# Nanobody variants against a putative pterin-4-alpha-carbinolamine dehydratase

## The starting interface

The target was a putative bacterial pterin-4-alpha-carbinolamine dehydratase, and the binder was a 118-residue nanobody. All structures and binding outcomes described here were computed, not measured.

Target sequence: MSKLSESEVAELLTALTDWELDPESGAIVRHLEFPTFADAIQFVNRVAQDADDHDHHPDIDIRYRRLKVALISHDVGGLTKRDSRMARLIDEQVRRSGM

Starting design: QVQLVESGGGLVQPGGSLRLSCAASGFTISNYLFNWYRQVPGQGLEWVTSIFRNGSTLYADSVKGRFTVSRDNPKSTVSLQMNSLKPEDTGVYYCMALRVGPGGPVHWGQGTQVTVSS

Backbone model:
């Protein structure tokens, strides 16, 4: 799985407008806030199932009902199509959560 | 009325510099990413550079090291500093603004001509 070029990353982020590039890590990041802590944890559990099913896992930072979700392919030191696919699955989980 | 207006284009000799400006009116740019594209005659649009709302940037390989994109949210402007210009940089440069979030609007400027010729 090859590392995306900057042109490919720009195209990705133009399509995935809820995600932003973190210049320090090279990851794409989405920030989320849920009505309750339980809602945030339920969401994390649904994402965990998708991540296991696709063998590609985001970094998830949980602060009460706020989440920071980060995607990067550590084996290549950058973004790959695995990251864009998982980002789309996470966006779908956000939509299913009624957000 | 929402509008993006590019300016700063013109005729310049190879090795010269130009600074393009993209001025936004009718909306607050803080939640927008901006792309610069260029149109070379007889070809499609070519992505040049992106600047995200957090200030991070990406550049096409053909312009990296020569072009610098920046944003000034209080002044509602995005700028493209173009140095060491080459004839292949000739084209119509467009800025495009895209609001972060689902269903966010896309705004395009009408373009500014850059001509690099002896």
């Amino acid at each position: 799985m090859s590392k995306l070029s900057e042109s490919e990353v720009a195209e990705l982020l133009t399509a995935l407008t809820d995600w932003e590039l973190d210049p320090e890590s090279g990851a794409i990041v989405r920030h989320l806030e849920f009505p309750t802590f339980a809602d945030a944890i339920q969401f994390v559990n649904r994402v965990a199932q998708d991540a296991d099913d696709h063998d590609h896992h985001p970094d998830i930072d949980i602060r009460y009902r706020r989440l920071k979700v980060a995607l990067i392919s550590h084996d290549v030191g950058g973004l790959t199509k695995r990251d864009s696919r998982m980002a789309r699955l996470i966006d779908e989980q956000v939509r299913r959560s009624g957000m | 009325q929402v509008q993006l207006v590019e300016s700063g284009g013109g005729l310049v000799q190879p090795g010269g510099s130009l600074r393009l400006s993209c001025a936004a009116s009718g909306f607050t740019i803080s939640n927008y990413l901006f792309n610069w594209y260029r149109q070379v005659p007889g070809q499609g649009l070519e992505w040049v550079t992106s600047i995200f709302r957090n200030g991070s940037t990406l550049y096409a390989d053909s312009v990296k090291g020569r072009f610098t994109v920046s944003r000034d949210n209080p002044k509602s402007t995005v700028s493209l500093q173009m140095n060491s210009l080459k004839p292949e940089d000739t084209g119509v440069y467009y800025c495009m603004a895209l609001r972060v979030g689902p269903g966010g609007p896309v705004h395009w400027g009408q373009g500014t001509q850059v001509t690099v010729s002896s």

Residues are numbered sequentially along each chain, not by an antibody scheme. The nanobody sat against a target helix spanning E6 to T14, the loop after it and a short strand. On the helix, framework W47 packed against target E6, S7 and A10, while K64 formed a salt bridge with E6. N35 in CDR1 hydrogen-bonded to target T14. CDR2 reached from the helix to the strand, where its R53 formed a salt bridge with target E20. CDR3 lay over target T14 and T17.

## CDR2 and CDR3 along the helix and loop

The first variant combined F52V, L58F and L98T. In CDR2, F52 had packed against target L13, and L58 against E6, V9, A10 and L21. In CDR3, L98 had rested on target T14 and T17. The variant was predicted to lose much of its affinity, and no reliable binding pose emerged. Shrinking one hydrophobic side chain while enlarging another may have spoiled the fit to the helix, but no single mutation could be blamed.

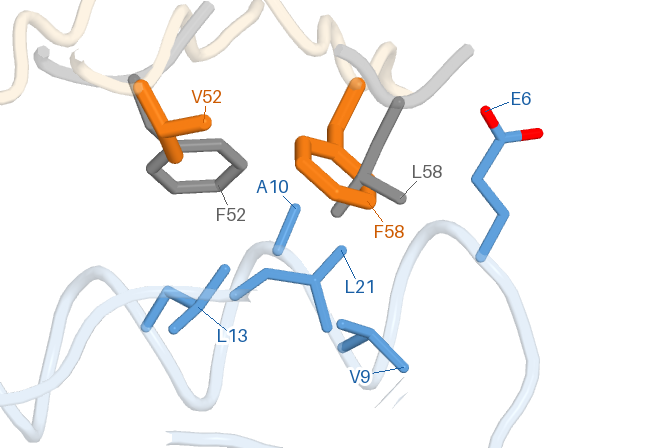
L58F and F52V beside target E6, V9, A10, L13 and L21, with old side chains in gray, new ones in orange and target residues in blue. In every panel, a dashed line is a polar contact in that particular model; the text counts only contacts that most of the models share.

L98T was then tested alone, replacing the leucine that lay on target T14 and T17. The binder's predicted hold on the target was essentially unchanged, so the starting design remained the running best. Threonine only grazed those residues, suggesting that close packing here was not essential. This result pointed to the CDR2 mutations as the likelier cause of the previous loss.

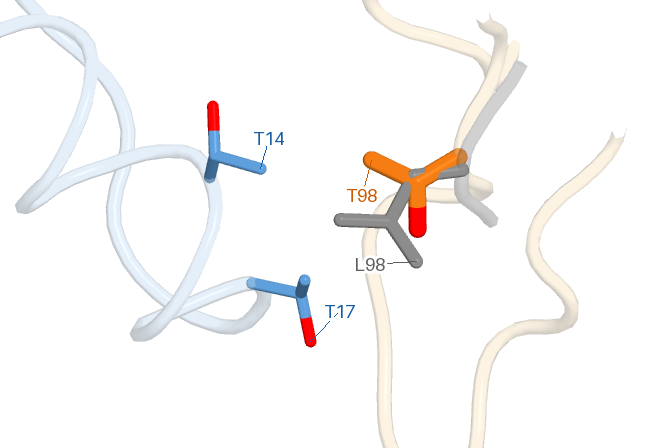
L98T with target T14 and T17.

P102E replaced a CDR3 proline that made only glancing contact with target D18. Its predicted effect on binding was favorable, and the variant became the running best. The glutamate touched D18 just as lightly, so the contacts did not explain the gain.

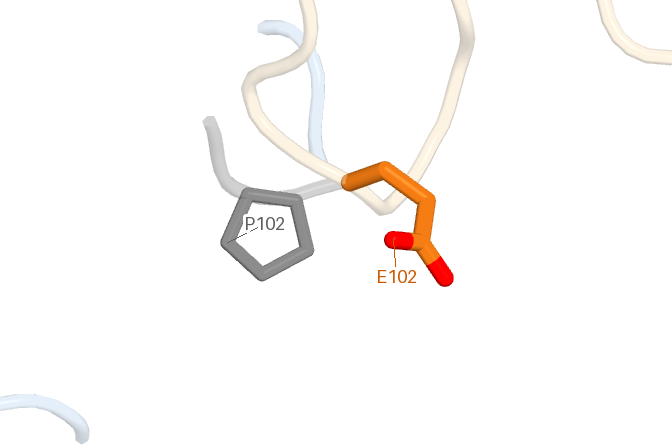
P102E, with the old binder laid onto the new pose and no target residue close enough to be drawn.

L98H put an imidazole ring in place of the leucine on target T14 and T17. Relative to the running best, it made the predicted interaction much weaker. Histidine still packed against both threonines, and the backbone of binder E102 gained a hydrogen bond to target D18. The contacts therefore gave no clear reason, although a rigid, polar ring may have been a poor match for this site.

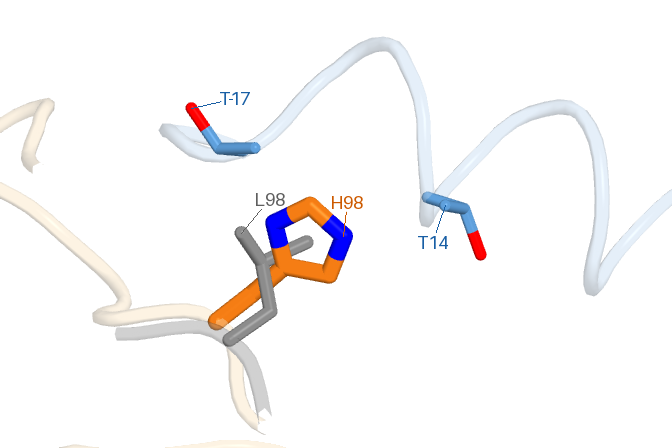
L98H with target T14 and T17.

## CDR1, CDR3 and L58 around the helix

N35K replaced the CDR1 asparagine that hydrogen-bonded to target T14. The variant lost a great deal of predicted affinity and could not be placed confidently on the target. A long, charged lysine probably could not reproduce the short amide's bond in the space available.

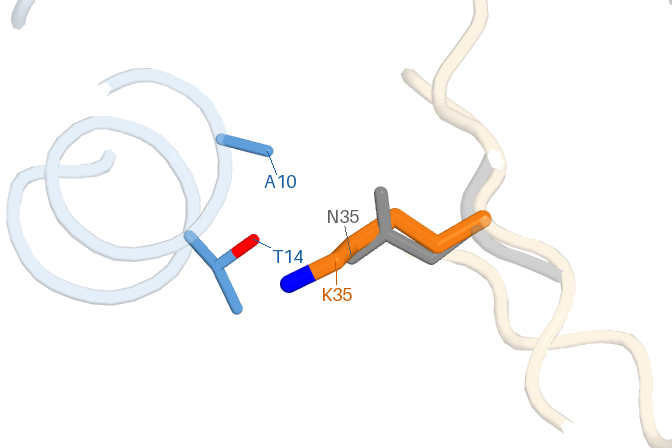
N35K laid onto the earlier design's pose, with target A10 and T14.

R99H changed a CDR3 arginine that only brushed target T17. In this variant, the binder's modelled hold was far weaker. Histidine brushed T17 as well, leaving the loss unexplained by direct contacts. The arginine may have supported the loop's shape or offered a useful positive charge near an acidic surface.

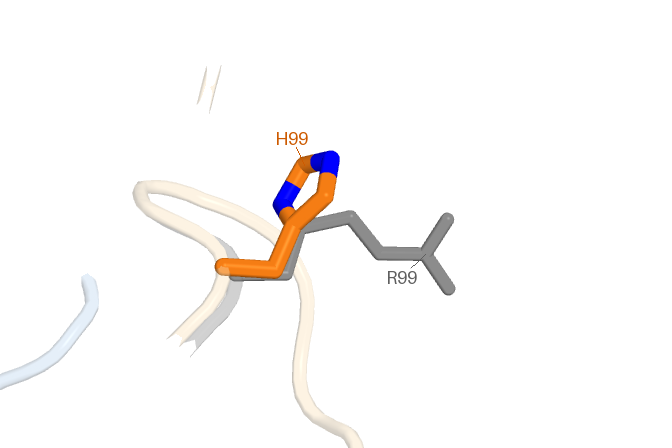
R99H, with no target residue close enough to be drawn.

L58G removed the CDR2 side chain that packed against target E6, V9, A10 and L21. The computed effect on binding was strongly unfavorable, and the complex had no dependable pose. Glycine presumably left this largely hydrophobic patch uncovered and may also have loosened the binder's backbone.

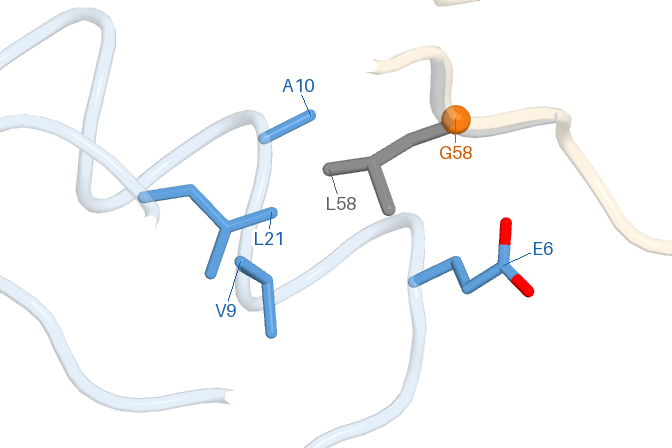
L58G laid onto the earlier design's pose, with target E6, V9, A10 and L21.

## The loop and strand

G103N added a side chain at a CDR3 position that had no persistent contact with the target. Relative to the running best, the predicted interaction was neither stronger nor weaker, and the mutation was not kept. Asparagine found no stable partner either, consistent with a position outside the contact surface.

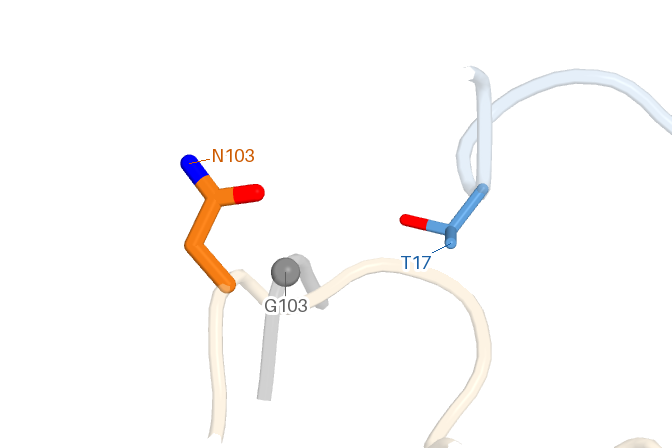
G103N with target T17.

S56I replaced a small, polar CDR2 residue that lay against target P23. The variant gained predicted affinity and became the running best, now carrying S56I and P102E. Isoleucine kept the contact with P23 and also reached target L21. Its branched hydrocarbon side chain probably covered these nonpolar residues better than serine could.

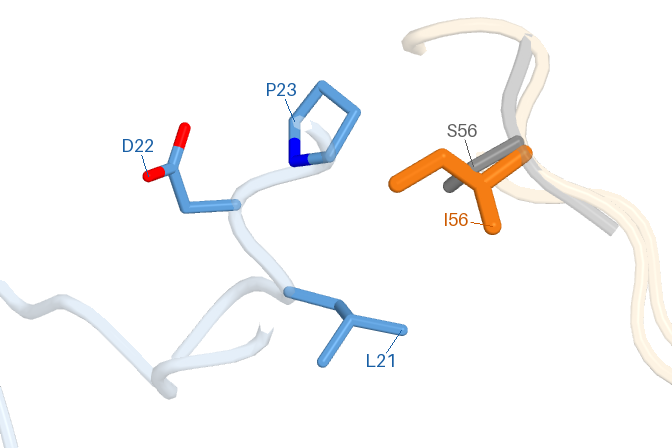
S56I with target L21, D22 and P23.

L98Q substituted a flexible amide for the leucine on target T14 and T17. The binder's hold was predicted to be weaker. Glutamine packed against T17 but no longer against T14. Reduced packing alone was an incomplete explanation, since threonine had been tolerated with little. Together with the histidine result, this suggested that the site disfavored larger polar side chains.

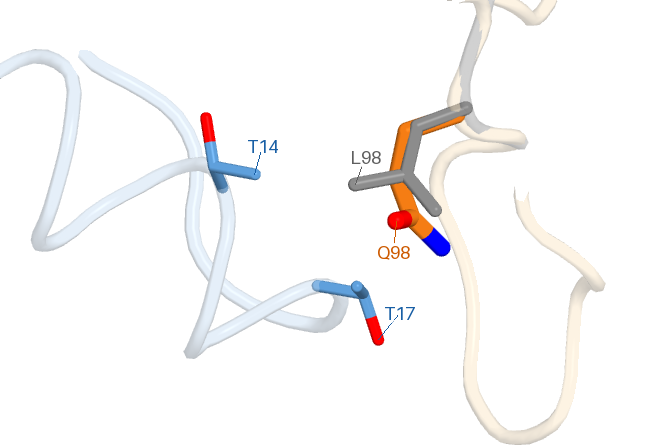
L98Q with target T14 and T17.

G101Y placed an aromatic ring on a CDR3 residue whose backbone hydrogen-bonded to the backbone of target T17. The predicted effect on binding was neutral, and glycine was retained. Tyrosine preserved the backbone bond, packed against target D18 and E20, and hydrogen-bonded to E20. There was evidently room for a large side chain, but its contacts may only have offset the cost of shielding acidic groups from water.

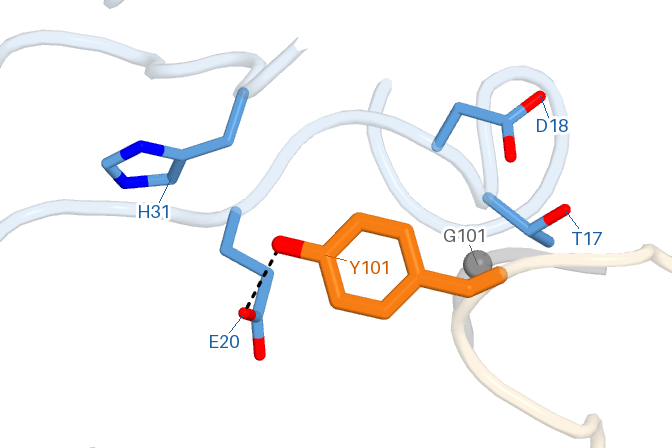
G101Y with target T17, D18, E20 and H31.

The next variant combined L33N, E102P and G103S, with E102P restoring the original proline. L33 in CDR1 had lightly touched target L13 and T14, while E102 and G103 had grazed target D18 and T17, respectively. Relative to the running best, the combination made the predicted interaction stronger, and all three mutations were carried forward alongside S56I.

Neither N33 nor S103 contacted the target consistently, and P102 only grazed D18. The backbone of binder G101, however, regained an additional hydrogen bond to target T17 that had been present in the starting design. A slightly better seating of CDR3 could account for the gain, though it could not be assigned to any one mutation. Glutamate at 102 was evidently dispensable in this combination.

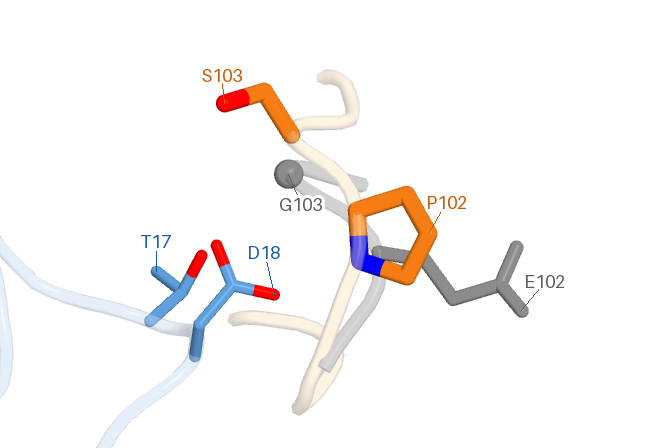
E102P and G103S with target T17 and D18.

L98E introduced a carboxylate in place of the leucine, which in the new running best packed against target T14. The variant was predicted to lose affinity sharply, and no well-defined pose was obtained. Partly burying a charge against the helix would be costly. This fitted the earlier pattern, in which compact threonine was accepted and larger polar residues were not.

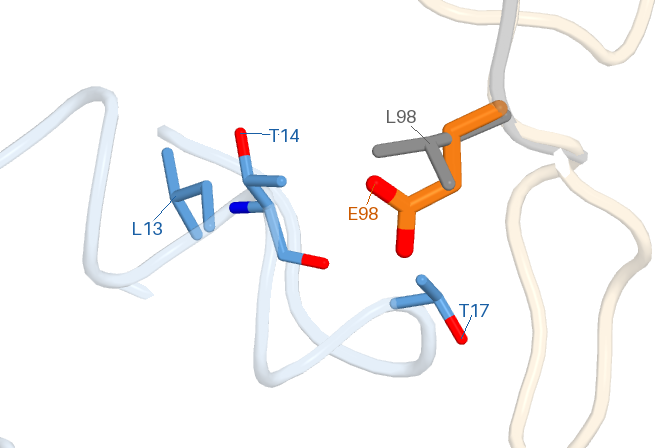
L98E laid onto the earlier design's pose, with target L13, T14 and T17.

G101D altered the glycine whose backbone hydrogen-bonded to target T17. In this variant, the binder's predicted hold was much weaker, and its placement on the target was uncertain. Because tyrosine had been tolerated in an earlier background, size alone was an unlikely cause. Repulsion between the aspartate and nearby target D18 and E20 was more plausible.

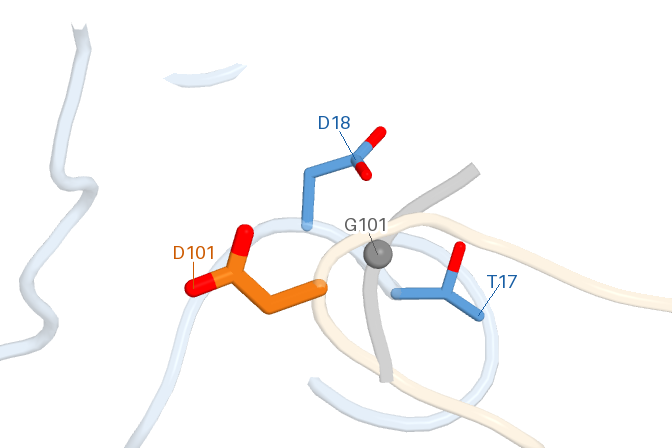
G101D with target T17 and D18.

## Across the helix, loop and strand

S50L, L58Y and Y59T were introduced together in CDR2. S50 had been in marginal contact with target A10, L58 had packed against E6, V9 and A10, and the backbone of Y59 had hydrogen-bonded to E6. The predicted effect on binding was highly unfavorable, with no reliable pose. Larger residues at 50 and 58 may have crowded the helix. Both variants with an aromatic residue at 58 had now fared poorly, but each carried other mutations, so the ring's role remained unresolved.

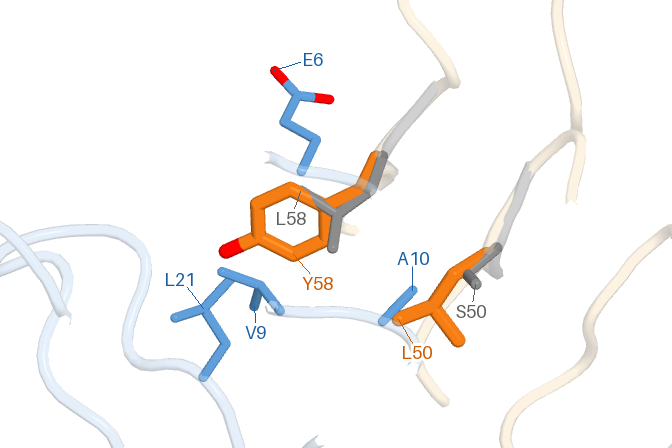
L58Y and S50L laid onto the earlier design's pose, with target E6, V9, A10 and L21.

Another variant combined N35Q, V100H and G101T. N35 had hydrogen-bonded to target T14, V100 had packed against target E20, and the G101 backbone had bonded to target T17. Relative to the running best, the modelled interaction was far weaker, and the binder had no convincing position on the target. A longer side chain at 35 may have disturbed the bond to T14, as suspected for lysine. The CDR3 mutations could equally have displaced that loop.

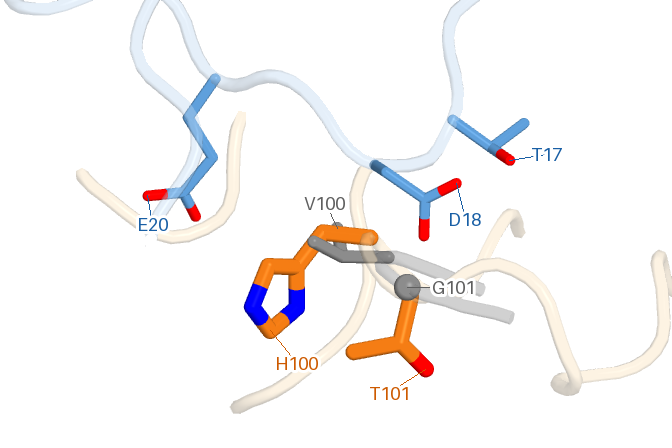
V100H and G101T with target T17, D18 and E20.

N54W replaced the CDR2 asparagine that hydrogen-bonded to the backbone of target L21. The variant lost predicted affinity and was not kept. Tryptophan formed a hydrogen bond to target E20, but the bond to L21 disappeared. A short amide paired with the strand's backbone probably positioned the binder better than the bulky indole could.

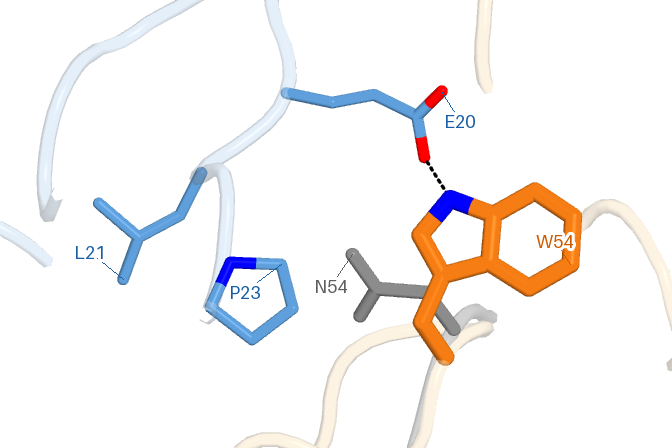
N54W with target E20, L21 and P23.

## The resulting design and the target's preferences

The best design overall differed from the start by L33N, S56I and G103S. It was predicted to bind far better than the starting design, and its interface was modelled with confidence.

Final design: QVQLVESGGGLVQPGGSLRLSCAASGFTISNYNFNWYRQVPGQGLEWVTSIFRNGITLYADSVKGRFTVSRDNPKSTVSLQMNSLKPEDTGVYYCMALRVGPSGPVHWGQGTQVTVSS

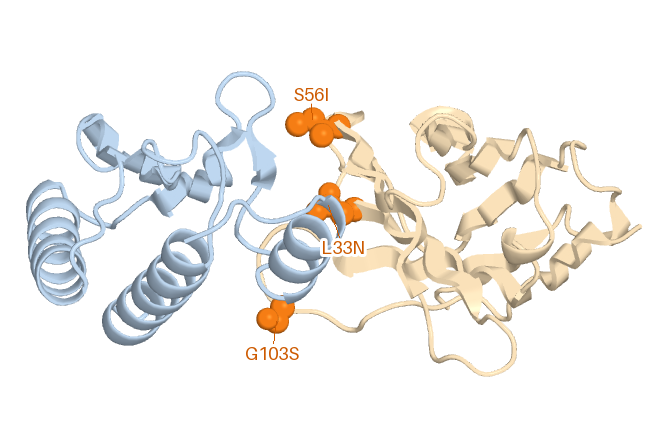
The final complex, with the target in pale blue, the binder in pale orange and the side chains that differ from the start as orange spheres.

Along the target helix, the predictions favored leucine at binder position 58 over E6, V9 and A10, and a short amide at 35 to bond with T14. At 98 they favored leucine and, in the starting background, accepted threonine. Binder W47, F52, K64 and the Y59 backbone completed the contacts with the helix, although none was tested in isolation.

Along the strand, they favored hydrophobic isoleucine at binder position 56 against target L21 and P23, and asparagine at 54 to bond with the L21 backbone. Binder R53 and V100 met target E20. At the loop, the backbone of binder residue 101 bonded to target T17, with glycine sufficient and tyrosine no better. Arginine was preferred to histidine at 99 despite making little contact.

The predictions argued against stripping the side chain from binder position 58, placing lysine at 35 or tryptophan at 54, and putting larger polar residues at 98. They also disfavored acidic residues at 98 and 101, although glutamate was accommodated at the more peripheral position 102. Overall, they favored close-fitting hydrophobic side chains on the target's nonpolar patches, with the hydrogen bonds to T14, T17 and L21 preserved.